# Substitutions in a minibinder against a Bacillales FHA domain-containing protein

The target is an FHA domain-containing protein from Bacillales.

Target sequence: MMGLSFLIVKQGVPYQEDTTIPLEKSCVVIGRTTDSAEDTDIAFSSIFVSRKHFAIHEENGQYYIEDLDSKNGTYVNHNRLQPNEKTLLQHTDHISLAHGHVLLTFSTYNLNDTIDIVPFLKAANAMLVTDLSLDPIKQELSVHDECFAFSEKEYKCIELLVQNQRQFVSKDEIKTYVWPERSPSIDEIPDVSSEEVNALIYRIRQKTQQVLAIENIRSKGYILSLKESAANRL

Starting binder sequence: MSFNSILSRSQRRFMLEQLIEMLLVIIEHLEEKIERKEKAGSKDKESKEKLEREKRILKQAQEILEKARRRLKRLQ

In silico complex, binder last:
């Protein structure tokens, strides 16, 4: 009986809740976002996710999950997996990792029952509506059909603002994320002036003003949003 | 995905490639199923309604495939 298999993301930055990720390869590696993203097929932002955390294997129509000796473990239906051991994965199994910061459901559809295909098509169509994407290797932001390249500090800043899209981001948060090397000690705000943050934001605005709005909130921080004209280009 | 999604270019390419492969499997399966039912020529109301539903689903899958291919081309 022919079927389709996928992961449903119930929780896990950067994915939206109920994002459906197809599993077409015989081995799919799940891990943390890194500079060399080539090591993983599906990546999450949480620091509690290991670079190569677990894999899903397909063998003769059966699916197996294998923890890749992760630091914090991989759980299926609340049971911790033995590292490097394949365990059978069944429809509706719940996968948890990173202290609950990443929650996934494994699901299959039966192609012989055509009505089961409709939810997959709806999820696939929703996935194709994507406003923003980041490429940390190239230090690029893509907004629909337009691509913007940034310096290292500019990229770190825009990365933080995009990750917190439509939410307030303080200047102290920006300083901490963009200039960690200028912190006097591990728990102190980096030695960076407010003017230096404002200058960085200015440079980002100059590159992206046609597609992004970065609003200054009472000189305390910023909110990034997608301009309505860019949002309507679909 | 559009609200809080932060996917890299390579992650987006991988997901689109996987989606396209799955859509091709679905489309082939539906085309074969529809062909068999049309050759059989069943005339009862239930069979005709199921066939029309399958044709609508095929059309939807084909439209989504086109979108996915355009998006993938933009990432090249």
């Amino acid at each position: 009986m022919m079927g389709l298999s996928f992961l449903i993301v119930k929780q896990g930055v950067p994915y939206q809740e109920d994002t459906t990720i197809p599993l077409e390869k015989s081995c799919v590696v799940i891990g943390r976002t890194t500079d060399s993203a080539e090591d993983t097929d599906i990546a999450f932002s949480s620091i509690f996710v290991s670079r190569k955390h677990f894999a899903i294997h397909e063998e003769n129509g059966q699916y197996y999950i294998e923890d890749l000796d992760s630091k914090n473990g991989t759980y299926v239906n609340h049971n911790r997996l033995q590292p490097n051991e394949k365990t059978l994965l069944q429809h509706t199994d719940h996968i948890s990792l990173a202290h609950g910061h990443v929650l996934l459901t494994f699901s299959t559809y039966n192609l012989n029952d055509t009505i089961d295909i409709v939810p997959f098509l709806k999820a696939a169509n929703a996935m194709l509506v994507t406003d923003l994407s980041l490429d940390p290797i190239k230090q690029e932001l893509s907004v629909h059909d337009e691509c913007f390249a940034f310096s290292e500090k500019e990229y770190k800043c825009i990365e933080l603002l995009v990750q917190n899209q439509r939410q307030f981001v303080s200047k102290d948060e920006i300083k901490t994320y963009v200039w960690p090397e200028r912190s006097p000690s591990i728990d102190e705000i980096p030695d960076v002036s407010s003017e230096e943050v404002n200058a960085l934001i200015y440079r980002i605005r100059q590159k992206t003003q046609q597609v992004l709005a970065i609003e200054n909130i009472r000189s305390k921080g910023y909110i990034l949003s997608l301009k309505e004209s860019a949002a309507n280009r679909l | 995905m559009s609200f809080n999604s932060i996917l890299s270019r390579s992650q987006r390419r991988f997901m689109l490639e996987q989606l396209i492969e799955m859509l091709l499997v679905i489309i082939e399966h539906l085309e074969e199923k529809i062909e068999r039912k049309e050759k059989a020529g069943s005339k009862d109301k239930e069979s005709k309604e199921k066939l029309e539903r399958e044709k609508r689903i095929l059309k939807q899958a084909q439209e989504i495939l086109e979108k996915a291919r355009r998006r993938l081309k933009r990432l090249q």

All structures and binding effects described here come from computation, and none has been measured.

## S10K

Binder Ser10, in the first helix, only grazes target Glu38. The lysine variant is predicted to bind better and becomes the running best. Lys10 makes light contact with target Glu38 and Thr40, and binder Phe14 gains contact with target Ile42. A positive side chain probably suits this acidic loop, although no salt bridge appears.

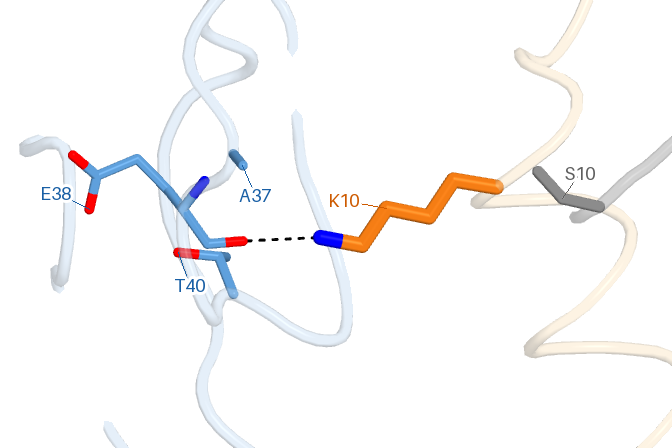
S10K beside target Ala37, Glu38 and Thr40, with the old side chain in gray, the new one in orange and target residues in blue. Only one of the repeated predictions is pictured each time, with dashes for its possible hydrogen bonds; a bond that most other predictions lack is treated as absent in the text.

## I57W

Binder Ile57, in the second helix, rests against target Val118. Tryptophan is superior by the score and is carried forward. Its ring reaches target Asp116, Ile117, Val118 and Leu121, while binder Leu19 and Met22 lose contact with target Phe120. Broader coverage of this largely nonpolar surface appears to outweigh the losses.

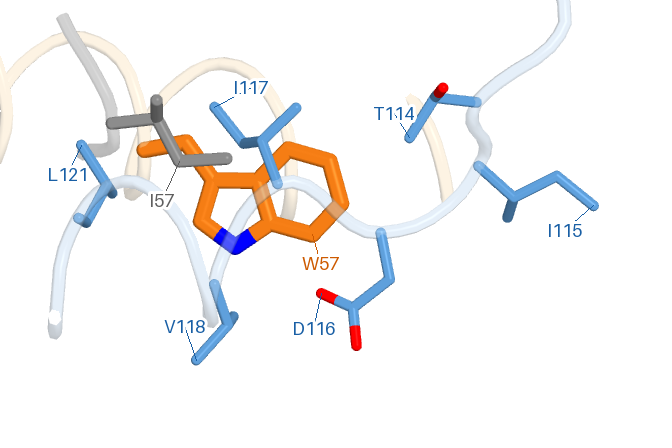
I57W with target Asp116, Ile117, Val118, Leu121 and their neighbors.

## I6L

In the binder's N-terminal loop, Ile6 lies against target Ser133, Leu134 and Val162. Leucine makes no appreciable difference to predicted binding, so the running best stands. Of these contacts, Leu6 retains only Leu134, suggesting some tolerance in how a nonpolar side chain fits here.

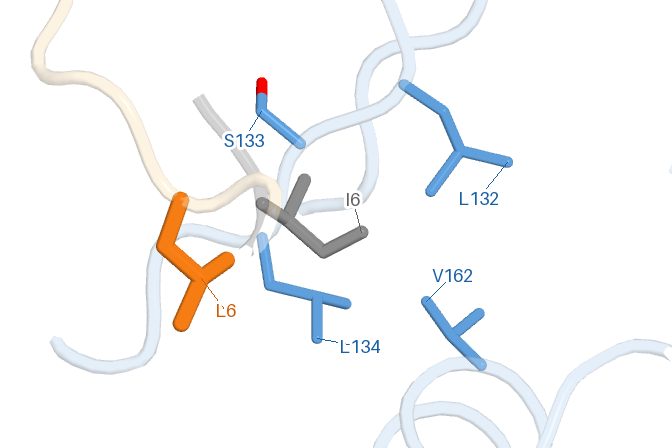
I6L with target Leu132, Ser133, Leu134 and Val162.

## F14N

Binder Phe14, in the first helix, sits against target Val28, Asp41 and Ile42. The asparagine variant is predicted to bind far worse and is discarded. It cannot be placed reliably on the target, so its contacts are unknown. A small polar amide is probably a poor replacement for a ring that covers valine and isoleucine side chains.

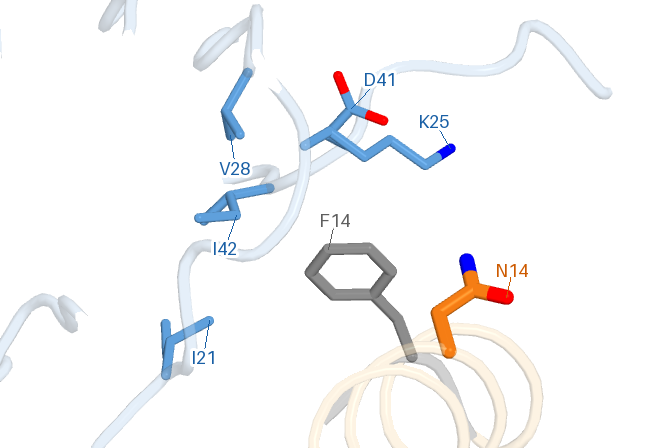
F14N with target Ile21, Lys25, Val28, Asp41 and Ile42.

## I26K

Further along the first helix, binder Ile26 contacts target Leu4. Lysine is expected to hurt greatly, and Ile26 stays. The modelled complex is too uncertain to show new contacts. The likely cause is a charge introduced into nonpolar surroundings, where it would give up water without finding a partner.

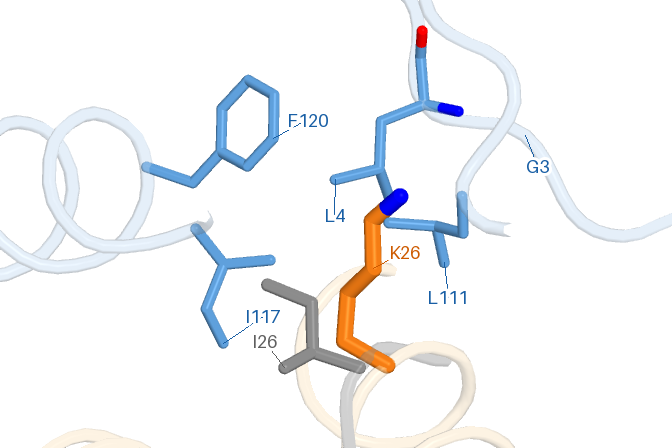
I26K, with the variant laid onto the earlier design's pose, near target Leu4, Leu111, Ile117 and Phe120.

## R71K

Binder Arg71, in the second helix, forms a salt bridge with target Asp131, touches target Leu128 and hydrogen-bonds to its backbone. The lysine variant scores about level with the running best and is not adopted. Lys71 preserves the Leu128 interactions but loses the salt bridge, which therefore seems dispensable in this design, at least while the positive charge remains.

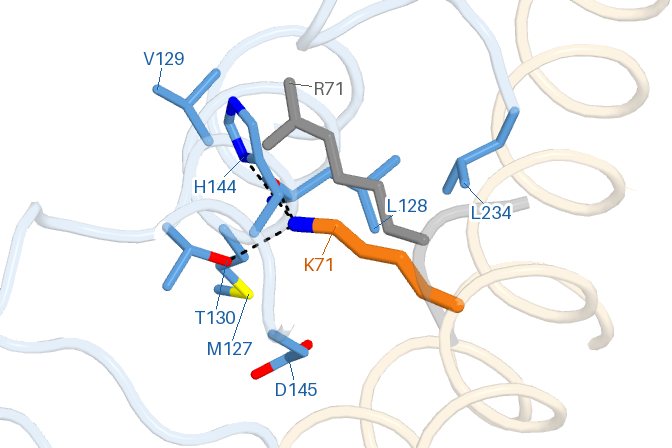
R71K with target Leu128, His144, Asp145 and nearby residues.

## L19W

Binder Leu19, midway along the first helix, meets Ala124, Met127 and Leu128 on a target helix. With tryptophan, the design is predicted to bind better and takes over as the running best. Trp19 gives up Leu128 but keeps Ala124 and Met127, adding target Phe6, Thr20, Pro22 and Ala123. Binder Leu16 also reaches target Met127. The large ring likely fills the space between the target's helix and strands more completely than leucine does.

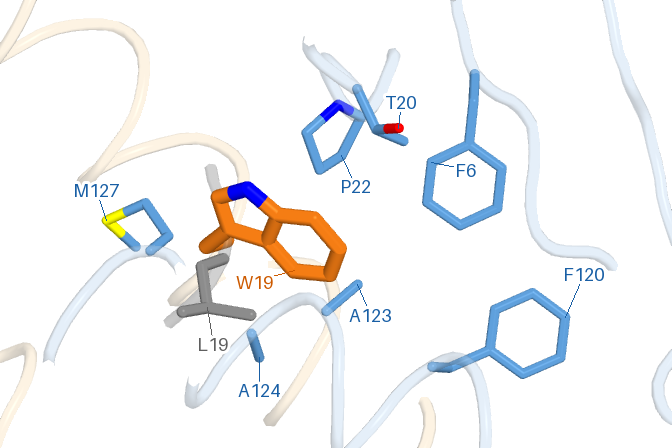
L19W among target Phe6, Thr20, Pro22, Phe120, Ala123, Ala124 and Met127.

## N4F

Binder Asn4, in the N-terminal loop, hydrogen-bonds to target Gln163. Phenylalanine is expected neither to help nor to hurt, and Asn4 is retained. The ring merely brushes target Gln16, Leu132, Val162, Gln163 and Gln165, apparently burying too little surface to improve on the hydrogen bond.

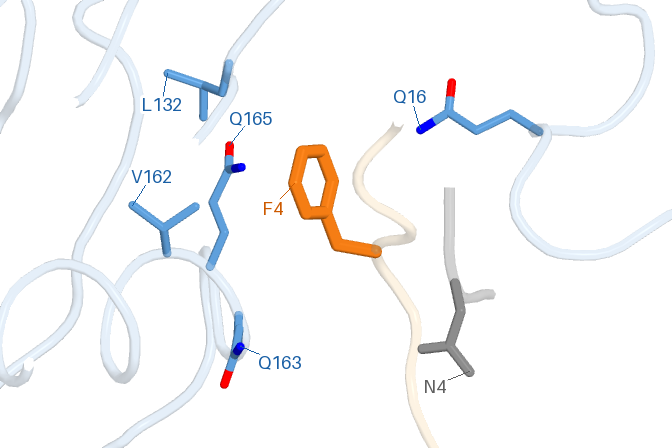
N4F, with the old binder laid onto the new pose, near target Gln16, Leu132, Val162, Gln163 and Gln165.

## S2A

Binder Ser2, at the start of the same loop, has no persistent contact with the target. Alanine leaves the score essentially unchanged and is not kept. It too makes no lasting contact, consistent with a position that contributes little to the interface.

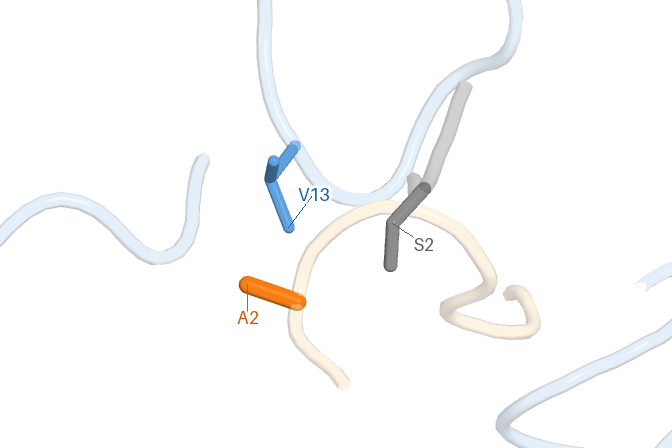
S2A, with the old binder laid onto the new pose, near target Val13.

## Q11N+V25R

Both substitutions lie in the binder's first helix. Gln11 hydrogen-bonds to the backbone of target Ala43, while Val25 is only loosely in touch with target Met1, Leu4, Glu24 and Leu111. Together, the substitutions are expected to help, and both enter the running best.

Arg25 forms a salt bridge with target Glu24 and hydrogen-bonds to the backbone of target Met1 and Gly3. Asn11 loses the Ala43 bond and sits lightly against target Tyr15, Asp41 and Ala43. Elsewhere, binder Arg9 gains a salt bridge with target Asp135. The new polar contacts of Arg25 offer a plausible explanation, but neither substitution is tested alone.

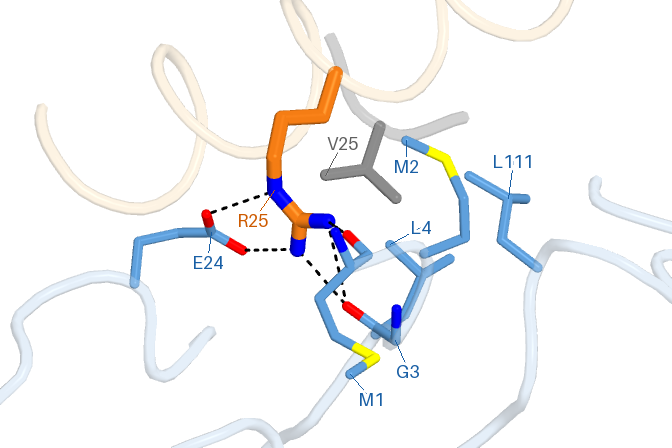
V25R with target Met1, Met2, Gly3, Leu4, Glu24 and Leu111.

## L7Y+F14Q

Binder Leu7, in the N-terminal loop, lies against target Tyr15, and binder Phe14 covers target Val28, Asp41 and Ile42. The double variant is inferior by the score, and neither substitution is kept.

Tyr7 maintains the Tyr15 contact and adds target Pro14. Gln14 trades the ring's contacts for a hydrogen bond to the backbone of target Thr40, while binder Gln18 and Trp19 lose bonds to the target backbone. Lost nonpolar coverage at position 14 would also fit F14N, although a contribution from L7Y cannot be excluded.

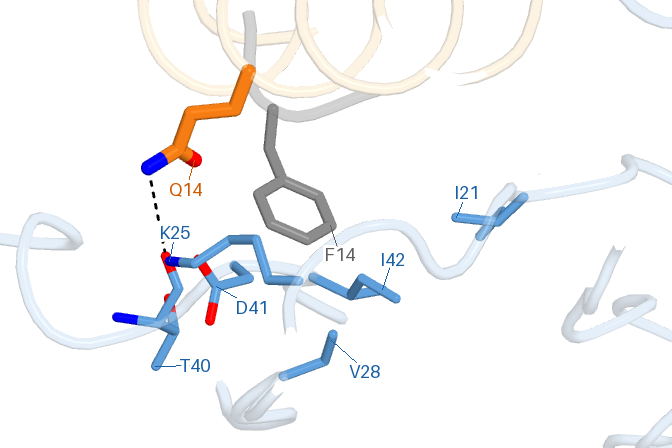
F14Q with target Val28, Thr40, Asp41, Ile42 and their neighbors.

## Q18I

In the first helix, binder Gln18 contacts target Pro22 and Glu24 and hydrogen-bonds to the backbone of target Glu24 and Lys25. The isoleucine variant is predicted to bind worse, so glutamine remains. Ile18 touches all of these residues, but its side chain cannot form hydrogen bonds. Added nonpolar contact apparently does not compensate for leaving the target's backbone groups without their partner.

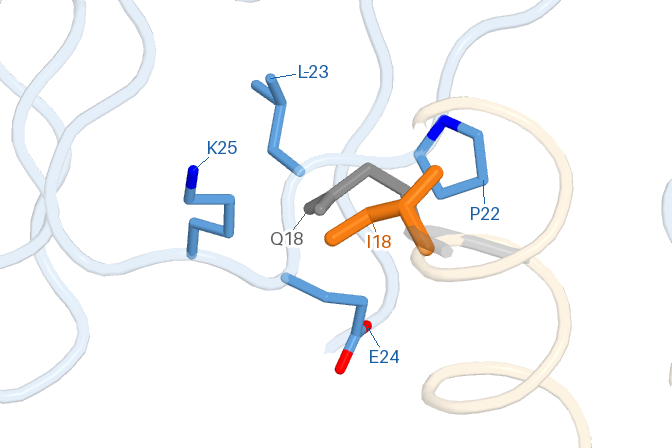
Q18I with target Pro22, Leu23, Glu24 and Lys25.

## M22Y

One helical turn further on, binder Met22 lies against target Leu4, Phe6, Pro22 and Glu24. Tyrosine is superior by the score, making this variant the running best. Tyr22 keeps those contacts, adds target Ser5 and hydrogen-bonds to the backbone of target Ser5 and Leu23. Binder Ile26 also regains contact with target Ile117. Tyrosine probably fits because its ring covers the nonpolar surface while its hydroxyl reaches backbone groups that methionine leaves unsatisfied.

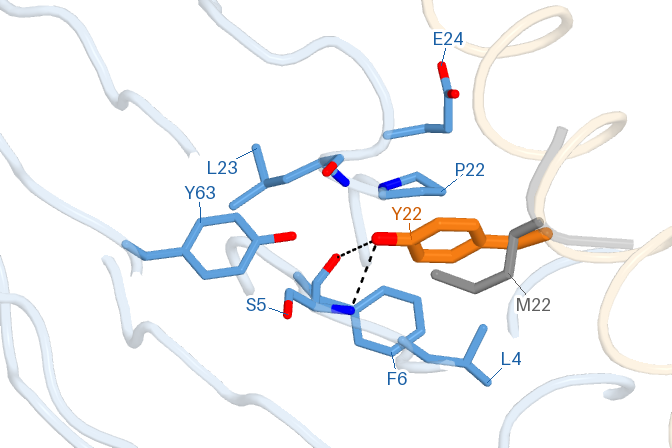
M22Y with target Leu4, Ser5, Phe6, Pro22, Leu23, Glu24 and Tyr63.

## I64L

Binder Ile64, in the second helix, faces target Leu121 and Ala124. Predicted binding is about the same with leucine, and the running best is unchanged. Leu64 contacts target Leu121, Asn125 and Leu128, while a few contacts elsewhere are lost. Either side chain seems able to cover this face of the target helix.

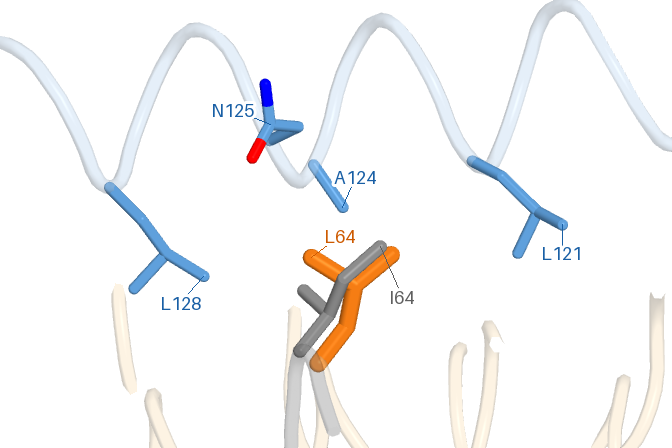
I64L with target Leu121, Ala124, Asn125 and Leu128.

## R9K

Near the start of the first helix, binder Arg9 forms a salt bridge with target Asp135. The lysine variant is neither superior nor inferior by the score and is set aside. Lys9 has no stable target partner, suggesting that this salt bridge adds little.

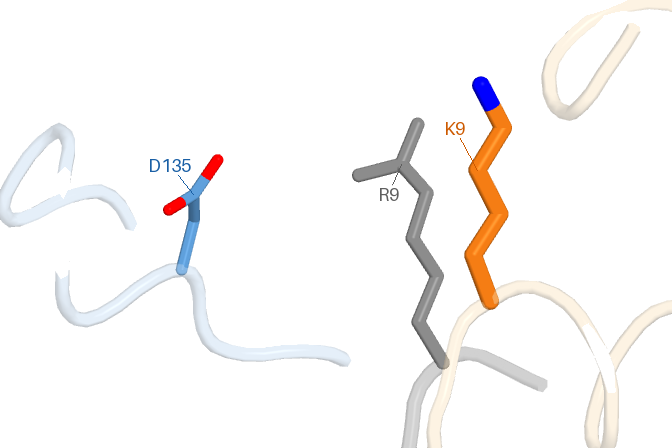
R9K beside target Asp135.

## E35A

Binder Glu35, late in the first helix, makes no sustained contact with the target. Alanine has no clear effect on predicted binding and is not carried forward. Ala35 also stays clear of the target, which probably explains the tolerance.

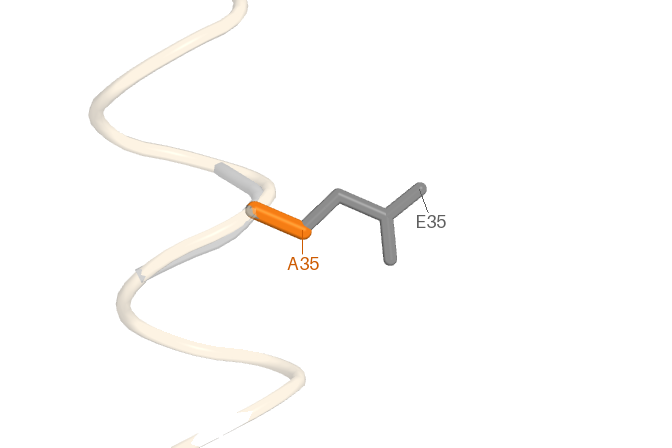
E35A, with no target residue close enough to be drawn.

## M15V+R71Q

Binder Met15, in the first helix, contacts target Ile21. Binder Arg71, in the second, now lies against target Asp131 and His144, forming a salt bridge with the former and a hydrogen bond to the backbone of the latter. The pair of substitutions is expected to hurt greatly and is dropped.

Val15 keeps Ile21 and adds target Met127. Gln71 loses the arginine's partners and instead touches target Leu128 and bonds to its backbone. Lys71 made the same Leu128 contacts without penalty in an earlier design, so the missing salt bridge alone is a weak explanation. Loss of positive charge near acidic target residues may matter, as may placing β-branched valine in a helix, but the two effects cannot be separated.

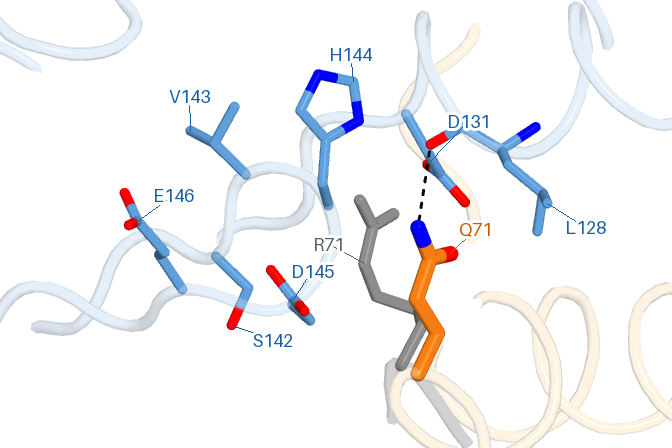
R71Q with target Leu128, Asp131, His144, Asp145 and nearby residues.

## Final design

The best design overall is the M22Y variant, which carries S10K+Q11N+L19W+M22Y+V25R+I57W. It is predicted to bind far better than the starting binder, and its interface is modelled with confidence.

Final binder sequence: MSFNSILSRKNRRFMLEQWIEYLLRIIEHLEEKIERKEKAGSKDKESKEKLEREKRWLKQAQEILEKARRRLKRLQ

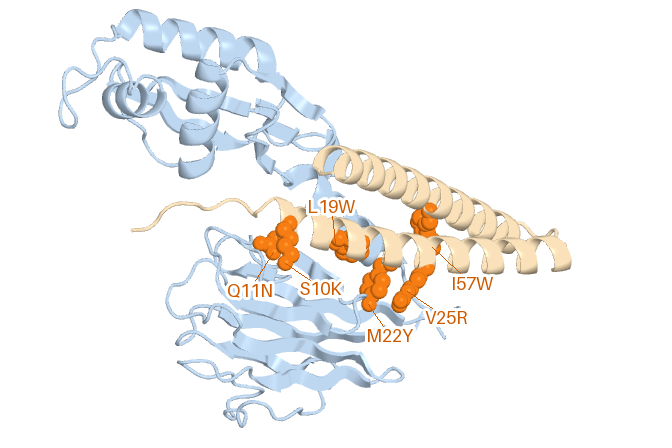
The final complex, with the target in pale blue, the binder in pale orange and side chains that differ from the start as orange spheres.

## What the target wants from a binder

The predictions favor large nonpolar side chains at the center of the interface. Binder Trp19 spans target Phe6, Pro22 and the helix face from Phe120 to Met127, while binder Trp57 covers target Ile117 and Val118. Binder Phe14 against target Val28 and Ile42, and binder Ile26 against target Leu4 and Ile117, appear essential as nonpolar anchors.

Where the target exposes its backbone, hydrogen-bonding side chains are favored: binder Gln18 at target Glu24 and Lys25, and binder Tyr22 at target Ser5 and Leu23. Positive residues appear to suit the acidic edges, with binder Lys10 near target Glu38 and binder Arg25 at target Glu24, although the latter is tested only together with Asn11. Binder positions 6, 9, 64 and 71 accept the conservative exchanges tried, and the substitutions at 2, 4 and 35 change little.

The predictions argue against a polar amide at binder position 14, a charge at 26 and a purely nonpolar side chain at 18. They also disfavor combining valine at 15 with glutamine at 71, so retaining Met15 and a positive residue at 71 is the cautious choice.